User: The target is a DUF2188 domain-containing protein from Cupriavidus, possibly just one domain of it. Where does this antibody Fv sit on it?

Target sequence: MGSNLHVVPYGNGWDVIHEGARYAESHHATQQAAISAATALARRKKVDLLVHAPDGSVRTFGCNVGPDLSAIAG

Starting heavy and light chains: VH: EVQLVESGGGLVKPGGSLRLSCAASGFTFSDYEMHWVRQAPGKGLEWVSSISDSGSDTYYADSVKGRFTISRDNSGNSLFLQMNSLRVEDTAVYYCARASAIGQYGVDFYYIDNWGQGTLVTVSS VL: QSVLTQTPSASGTPGQRVTISCSGSRSLIGNNDVYWFQQFPGAAPQLLIYRNNNRPSGVPARFSGSKSDTSASLAISGLRSEDEAHYYCAADDHSRKRYVFGGGTKVTVL

The predicted pose of the binder on its target:
Amino acid sequence: MGSNLHVVPYGNGWDVIHEGARYAESHHATQQAAISAATALARRKKVDLLVHAPDGSVRTFGCNVGPDLSAIAG
Amino acid sequence: EVQLVESGGGLVKPGGSLRLSCAASGFTFSDYEMHWVRQAPGKGLEWVSSISDSGSDTYYADSVKGRFTISRDNSGNSLFLQMNSLRVEDTAVYYCARASAIGQYGVDFYYIDNWGQGTLVTVSS
Amino acid sequence: QSVLTQTPSASGTPGQRVTISCSGSRSLIGNNDVYWFQQFPGAAPQLLIYRNNNRPSGVPARFSGSKSDTSASLAISGLRSEDEAHYYCAADDHSRKRYVFGGGTKVTVL
């Protein structure tokens, strides 16, 4: 199993980054765009997705489930 | 006390080679990303290269890619820069620099926090 | 290539506020964290500001950082003669996997 993916605040936007990676896979202006990209990548890599809020809270999603974007982004 | 001491600088002709060393002490060297940054006389800072804590990932400025090789010996607390095919424009003080990581959101964010005193490389006919 | 541009010099008298600007693309400044380094003549650089606006231990509160999508600023309030130095902005460029320095600003205390 590869490294899990994280959606994290970075700069003025959001990064999609593998756990332990030095550099992000991609950077997005909105959390929703980052989650969309990260969900697709997590499914291809068969890894879990962890979505972080700026307050430090985190939600974990299995690679076959994916987050409900309306519930996470809201 | 964090200490970084560079050595191996000197005078070399264009097309020559030099190997720089940086001896690290006062911290767990193998936990830190390391950098080489250079400064031509009277000029600004120019990033040259970096290497991950394990040594498995290396990165280079376009100006040195293919000519310079960064490496480290974690058991010997040492960072190296092998410089081949040297050019006059490579003349600079070469600094060894340490980057700390701060963990947030399950990932690390890096910043250069300590620098050595530098070693002078002069490339001249 | 991505470039961070700084004005080459700035000056002030003791007690004044001096602001140093660092400009670049959104992909370089807005998308990444910005850092500031202070370099005294004949010395190695020292970290002054990390991750846009954080001061390491020992850096006086008169130094502050801020940024927008295409610009970063370092402000020195209550300027002192010992602040005469070169100041460099930098970005950790995630898209190109490299570190980028600005050209530097010489601050002169009159």

Expert: It covers strands bearing the target's His6, Val8, Tyr10 and Asp15, and a loop bearing Arg22 and Tyr23. Antibody residues are labelled heavy or light, and the rest are the target's. Numbering is sequential along each chain. All structures and outcomes here are computed predictions, not laboratory measurements.

User: What happens with heavy Glu33Trp and light Lys97Val?

Expert: The pair is predicted to be very harmful. Heavy Glu33 forms a salt bridge with Arg22, and light Lys97 rests against Tyr23. After the mutations, the antibody cannot be placed reliably. Trading a charge partner for a bulky ring is a plausible cause, but either mutation could contribute.

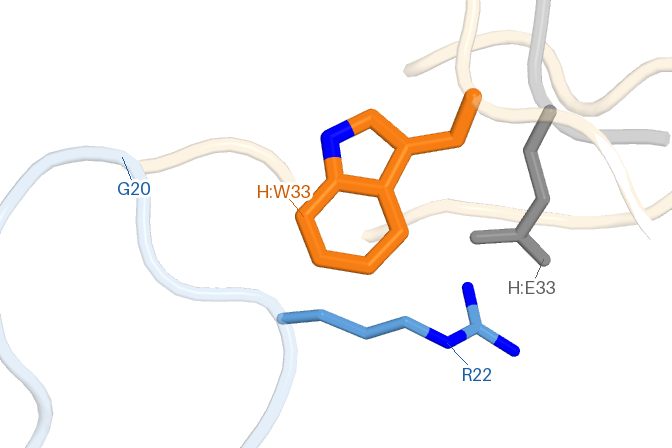
Heavy Glu33Trp near Gly20 and Arg22, with the old side chain gray, the new one orange and target residues blue. These views use one predicted model apiece and draw its polar contacts as dashes; the text follows the consensus of the predictions, so the two can differ.

User: And light Asp33Leu with light Lys97Glu?

Expert: This design ranks lower than the start. Light Leu33 still touches Tyr10, but the backbone hydrogen bond seen with aspartate disappears. Light Glu97 keeps the Tyr23 contact. The lost bond may matter, though the charge reversal could too.

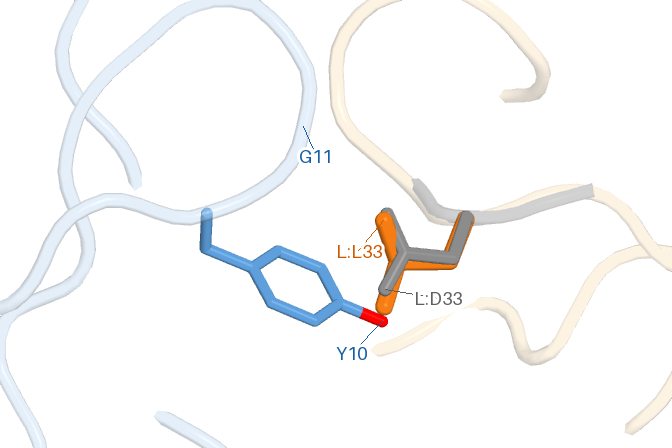
Light Asp33Leu beside Tyr10 and Gly11.

User: What about heavy Val107Phe with light Asp93Asn?

Expert: Computed binding goes down. The larger heavy Phe107 keeps His6 and Val8 and also reaches Ile17 and Glu19, while light residue 93 only grazes Tyr23 in either form. These contacts don't explain the decline, and the start remains the working design.

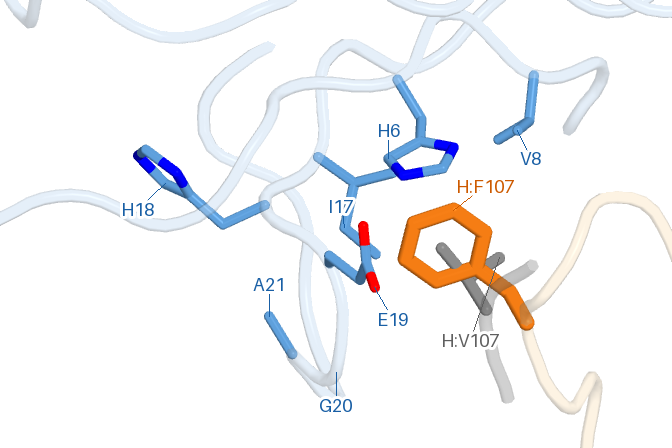
Heavy Val107Phe among His6, Val8, Ile17 and Glu19.

User: How does light Tyr99Glu do?

Expert: It comes out ahead in the prediction and becomes the working design. In CDR-L3, the tyrosine has no lasting target contact, whereas glutamate forms a salt bridge with Arg22. That arginine already pairs with heavy Glu33 and light Asp92, so it appears to welcome more negative charge. Light Asn31 also gains a hydrogen bond to His27.

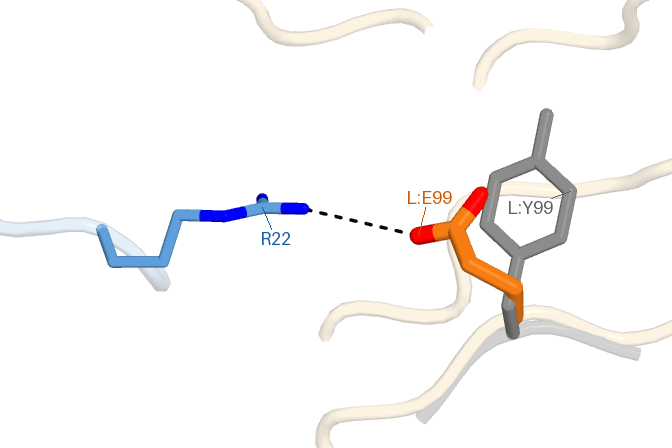
Light Tyr99Glu beside Arg22.

User: Suppose we add heavy Phe109Met and light Asn31Thr.

Expert: The predicted effect is strongly negative. Heavy Met109 still meets Tyr10, but without an aromatic ring. Light Thr31 touches His27 without asparagine's hydrogen bond, and light Asp33 loses its backbone bond to Tyr10. Both ring packing and polar contacts may suffer.

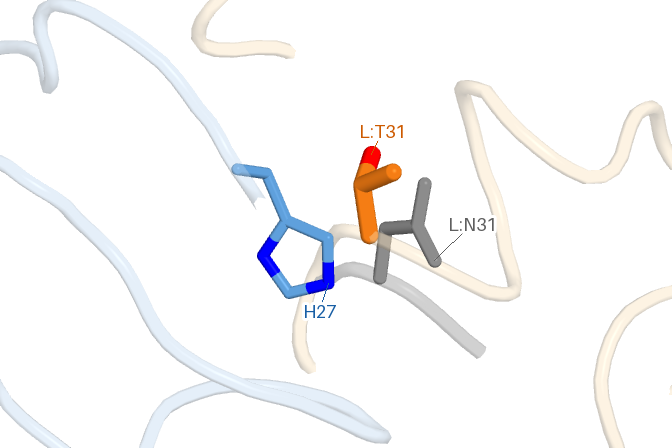
Light Asn31Thr beside His27.

User: What of heavy Tyr110Asn with light Gly30Arg?

Expert: That design ranks far lower, with no dependable binding arrangement. In the working design, heavy Tyr110 lies against Arg22, and light Gly30 shares a backbone hydrogen bond with Asn12. Asparagine offers arginine no aromatic face, and replacing glycine may strain CDR-L1, so either could be responsible.

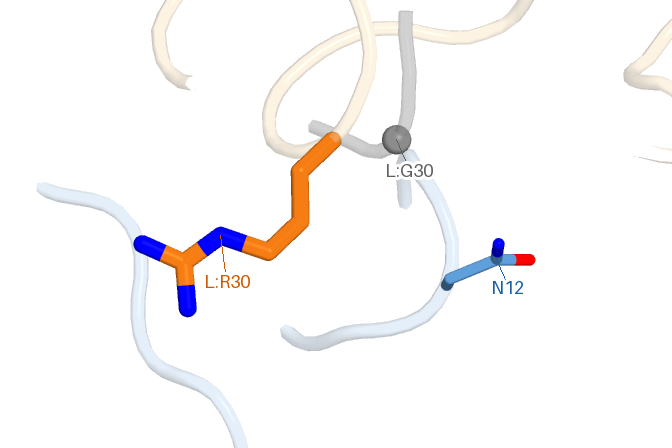
Light Gly30Arg near Asn12.

User: And heavy Val107Tyr with heavy Tyr110Phe?

Expert: Together they are predicted to be harmful. Heavy residue 107 shifts from His6 and Ile17 to Val8 and Ile17, and heavy Phe110 no longer holds Arg22. The tyrosine hydroxyl may help position that ring, or the extra bulk at heavy 107 may fit poorly.

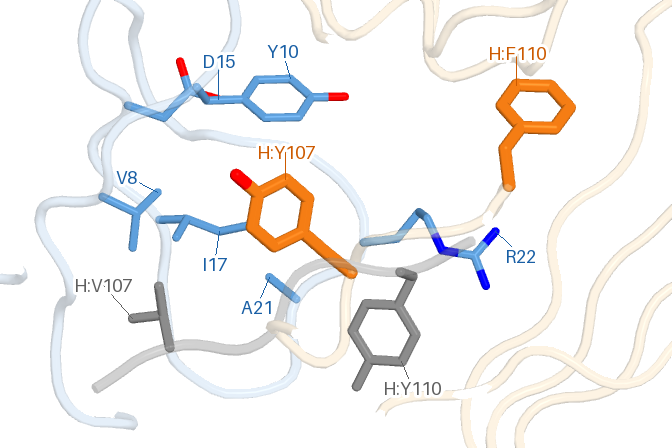
Heavy Val107Tyr and Tyr110Phe near Val8, Ile17 and Arg22, with the old binder overlaid on the new pose.

User: How about light Asn32Arg with light His94Leu?

Expert: Computed binding goes up, and both join the working design. Light Asn32 only brushes Tyr10 and Gly11, while arginine lies against Tyr10 and forms a salt bridge with Asp15. Light Leu94 gives up histidine's hydrogen bonds to Tyr10 and the Ala24 backbone, and settles against Tyr23 and Ala24. The new charge pair and nonpolar packing plausibly outweigh those losses and that of the bond between light Gly30 and Asn12.

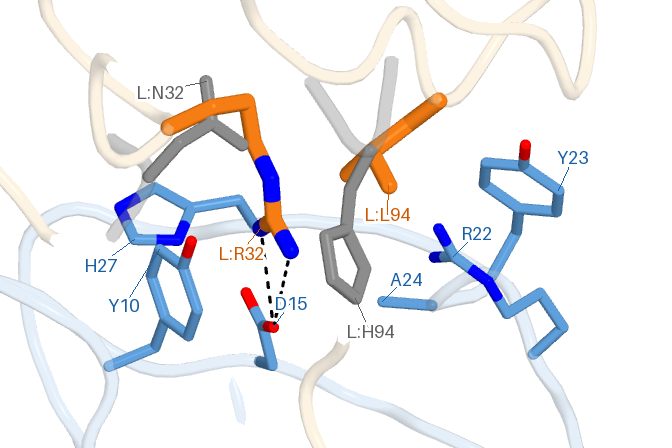
Light His94Leu and Asn32Arg near Tyr10, Asp15, Tyr23 and Ala24.

User: What do heavy Tyr105Arg and light Asp33Phe do?

Expert: They come out behind in the prediction. Heavy Tyr105 in CDR-H3 covers Val8, Pro9, His52 and Pro54, whereas arginine moves to Val58. Light Phe33 keeps the backbone bond to Tyr10 and reaches Gly11, but cannot make aspartate's side-chain hydrogen bond. Either change might account for the drop.

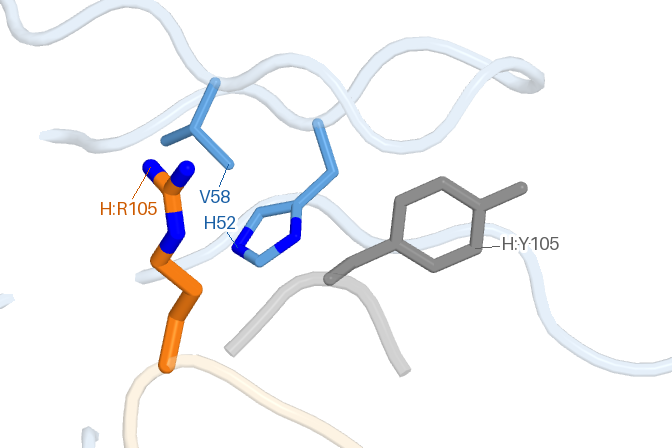
Heavy Tyr105Arg near His52 and Val58, with the old binder overlaid on the new pose.

User: What if light Asp33Leu is paired with the reversion light Leu94His?

Expert: The design ranks lower. Light Leu33 again touches Tyr10 without hydrogen bonding to it. Light His94 regains its bond to the Ala24 backbone but loses leucine's packing there. Every design replacing light Asp33 so far falls behind, which suggests it matters, although each carries another mutation.

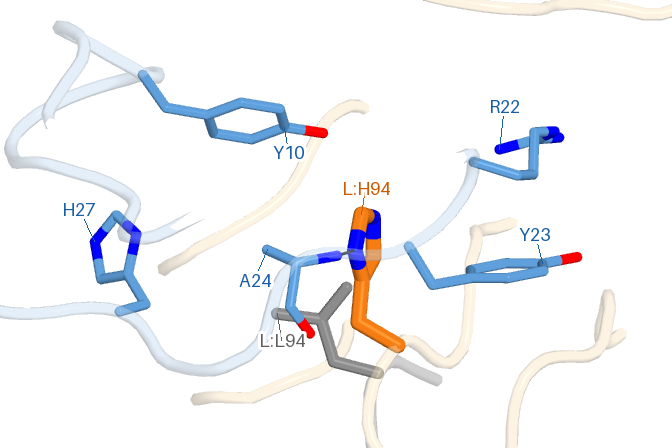
Light Leu94His among Tyr10, Tyr23 and Ala24.

User: And heavy Tyr59Phe alone?

Expert: It is predicted to be harmless, with no clear gain, so the working design keeps tyrosine. Both rings sit against Arg22 and Tyr23, suggesting that the hydroxyl adds little at this CDR-H2 position.

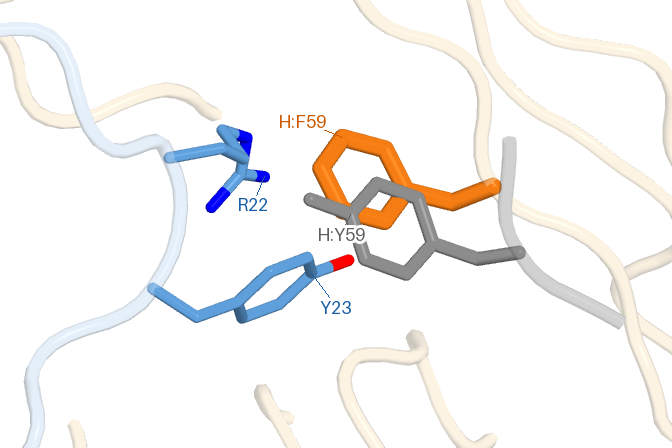
Heavy Tyr59Phe beside Arg22 and Tyr23.

User: What about heavy Tyr105Thr with light Arg32Pro?

Expert: Computed binding goes down sharply. The antibody shifts, and heavy Thr105 only skims His6 and His52 in place of tyrosine's broad contact. Light Pro32 loses the Asp15 salt bridge and most of the Tyr10 contact. Neighboring light Asn31 and Asp33 lose contacts too, so proline may distort CDR-L1.

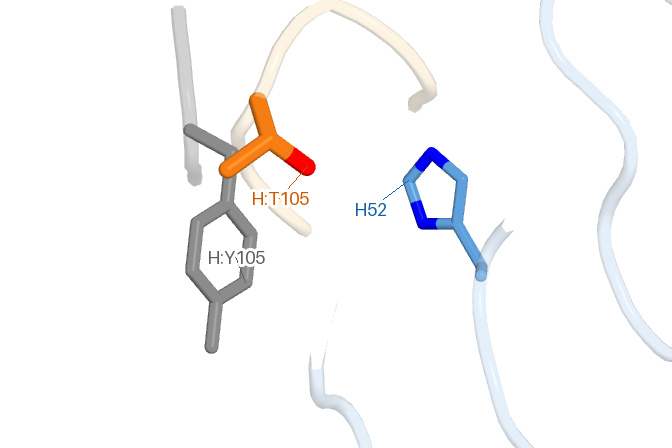
Heavy Tyr105Thr near His52, with the old binder overlaid on the new pose.

User: And heavy Tyr105Thr with light Arg98Met?

Expert: This pair is predicted to be helpful and enters the working design. Heavy Thr105 again makes little contact, but heavy Gln104 now meets Val8 and hydrogen bonds to His52. Light residue 98 hardly reaches Tyr23 before or after, so the source of the gain is uncertain. Since threonine is tolerated here, light Arg32Pro is the likelier cause of the previous drop.

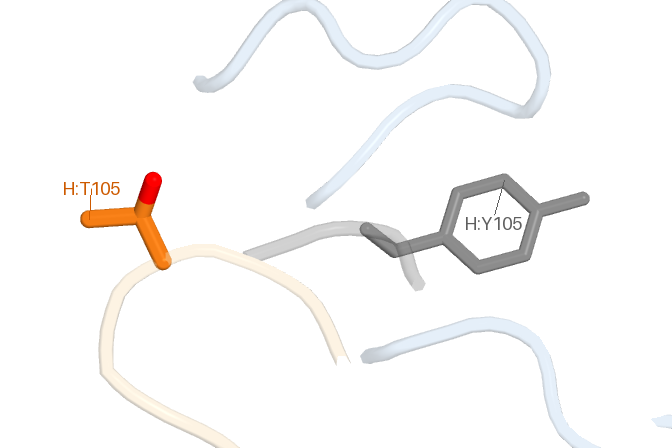
Heavy Tyr105Thr, with the old binder overlaid on the new pose and no target residue close enough to draw.

User: What does heavy Gln104Ser do?

Expert: The predicted effect is about neutral, and glutamine stays. The shorter serine loses both the Val8 contact and the His52 hydrogen bond. Those contacts therefore seem dispensable, and probably don't explain the preceding gain.

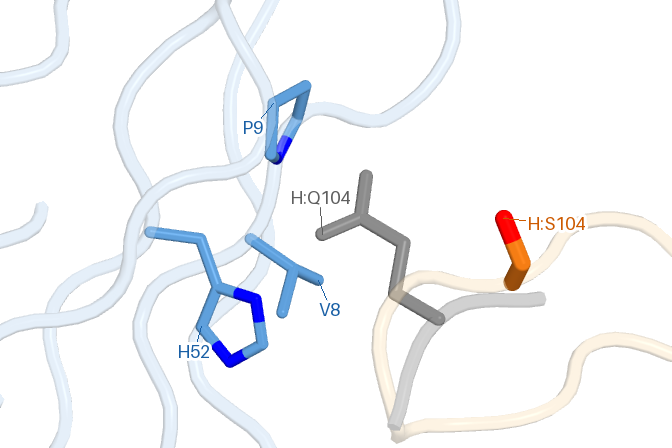
Heavy Gln104Ser near Val8, Pro9 and His52.

User: How do heavy Thr105Leu and light Asp93Tyr fare?

Expert: They come out behind in the prediction. Heavy Leu105 reaches Val58, which threonine does not, while light Tyr93 loses aspartate's faint touch on Tyr23. Light Asp33 also loses its backbone bond to Tyr10, a possible cost that can't be assigned to either mutation.

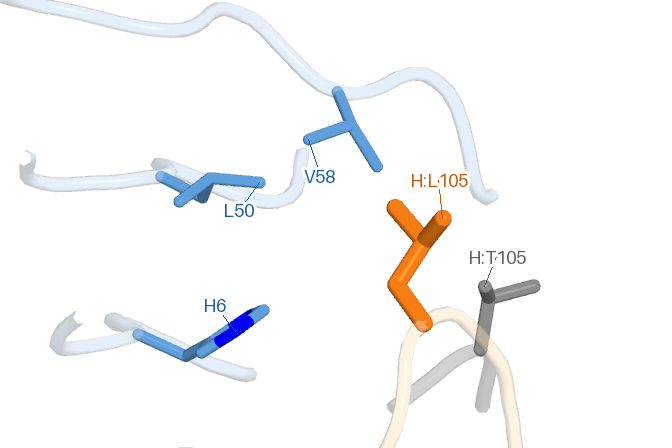
Heavy Thr105Leu near His6, Leu50 and Val58.

User: Which design is best overall?

Expert: The one carrying heavy Tyr105Thr and light Asn32Arg, His94Leu, Arg98Met and Tyr99Glu. It ranks far higher than the start, with a confidently predicted interface.

Final sequences: VH: EVQLVESGGGLVKPGGSLRLSCAASGFTFSDYEMHWVRQAPGKGLEWVSSISDSGSDTYYADSVKGRFTISRDNSGNSLFLQMNSLRVEDTAVYYCARASAIGQTGVDFYYIDNWGQGTLVTVSS VL: QSVLTQTPSASGTPGQRVTISCSGSRSLIGNRDVYWFQQFPGAAPQLLIYRNNNRPSGVPARFSGSKSDTSASLAISGLRSEDEAHYYCAADDLSRKMEVFGGGTKVTVL

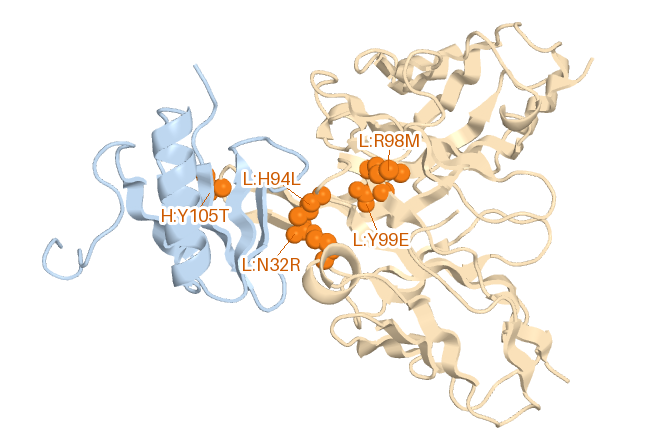
The final complex, with the target pale blue, the binder pale orange and side chains differing from the start as orange spheres.

User: So what does this target want from a binder?

Expert: The predictions favor acidic side chains around Arg22, at heavy 33, light 92 and light 99, with the clearest evidence for light Glu99. Aromatic rings flank that arginine: tyrosine at heavy 110, and tyrosine or phenylalanine at heavy 59.

Around Tyr10, they favor heavy Phe109, hydrogen bonding from light Asp33, and light Arg32 reaching Asp15. Light Asn31 meets His27, and nonpolar light Leu94 suits Tyr23 and Ala24. Compact side chains serve at heavy 105 and 107, while heavy 104 accepts glutamine or serine.

The predictions argue against removing Arg22's partners, putting proline at light 32, placing hydrophobic residues at light 33, or adding large rings at heavy 107. Most of these preferences come from paired mutations, so they are inferences about individual positions.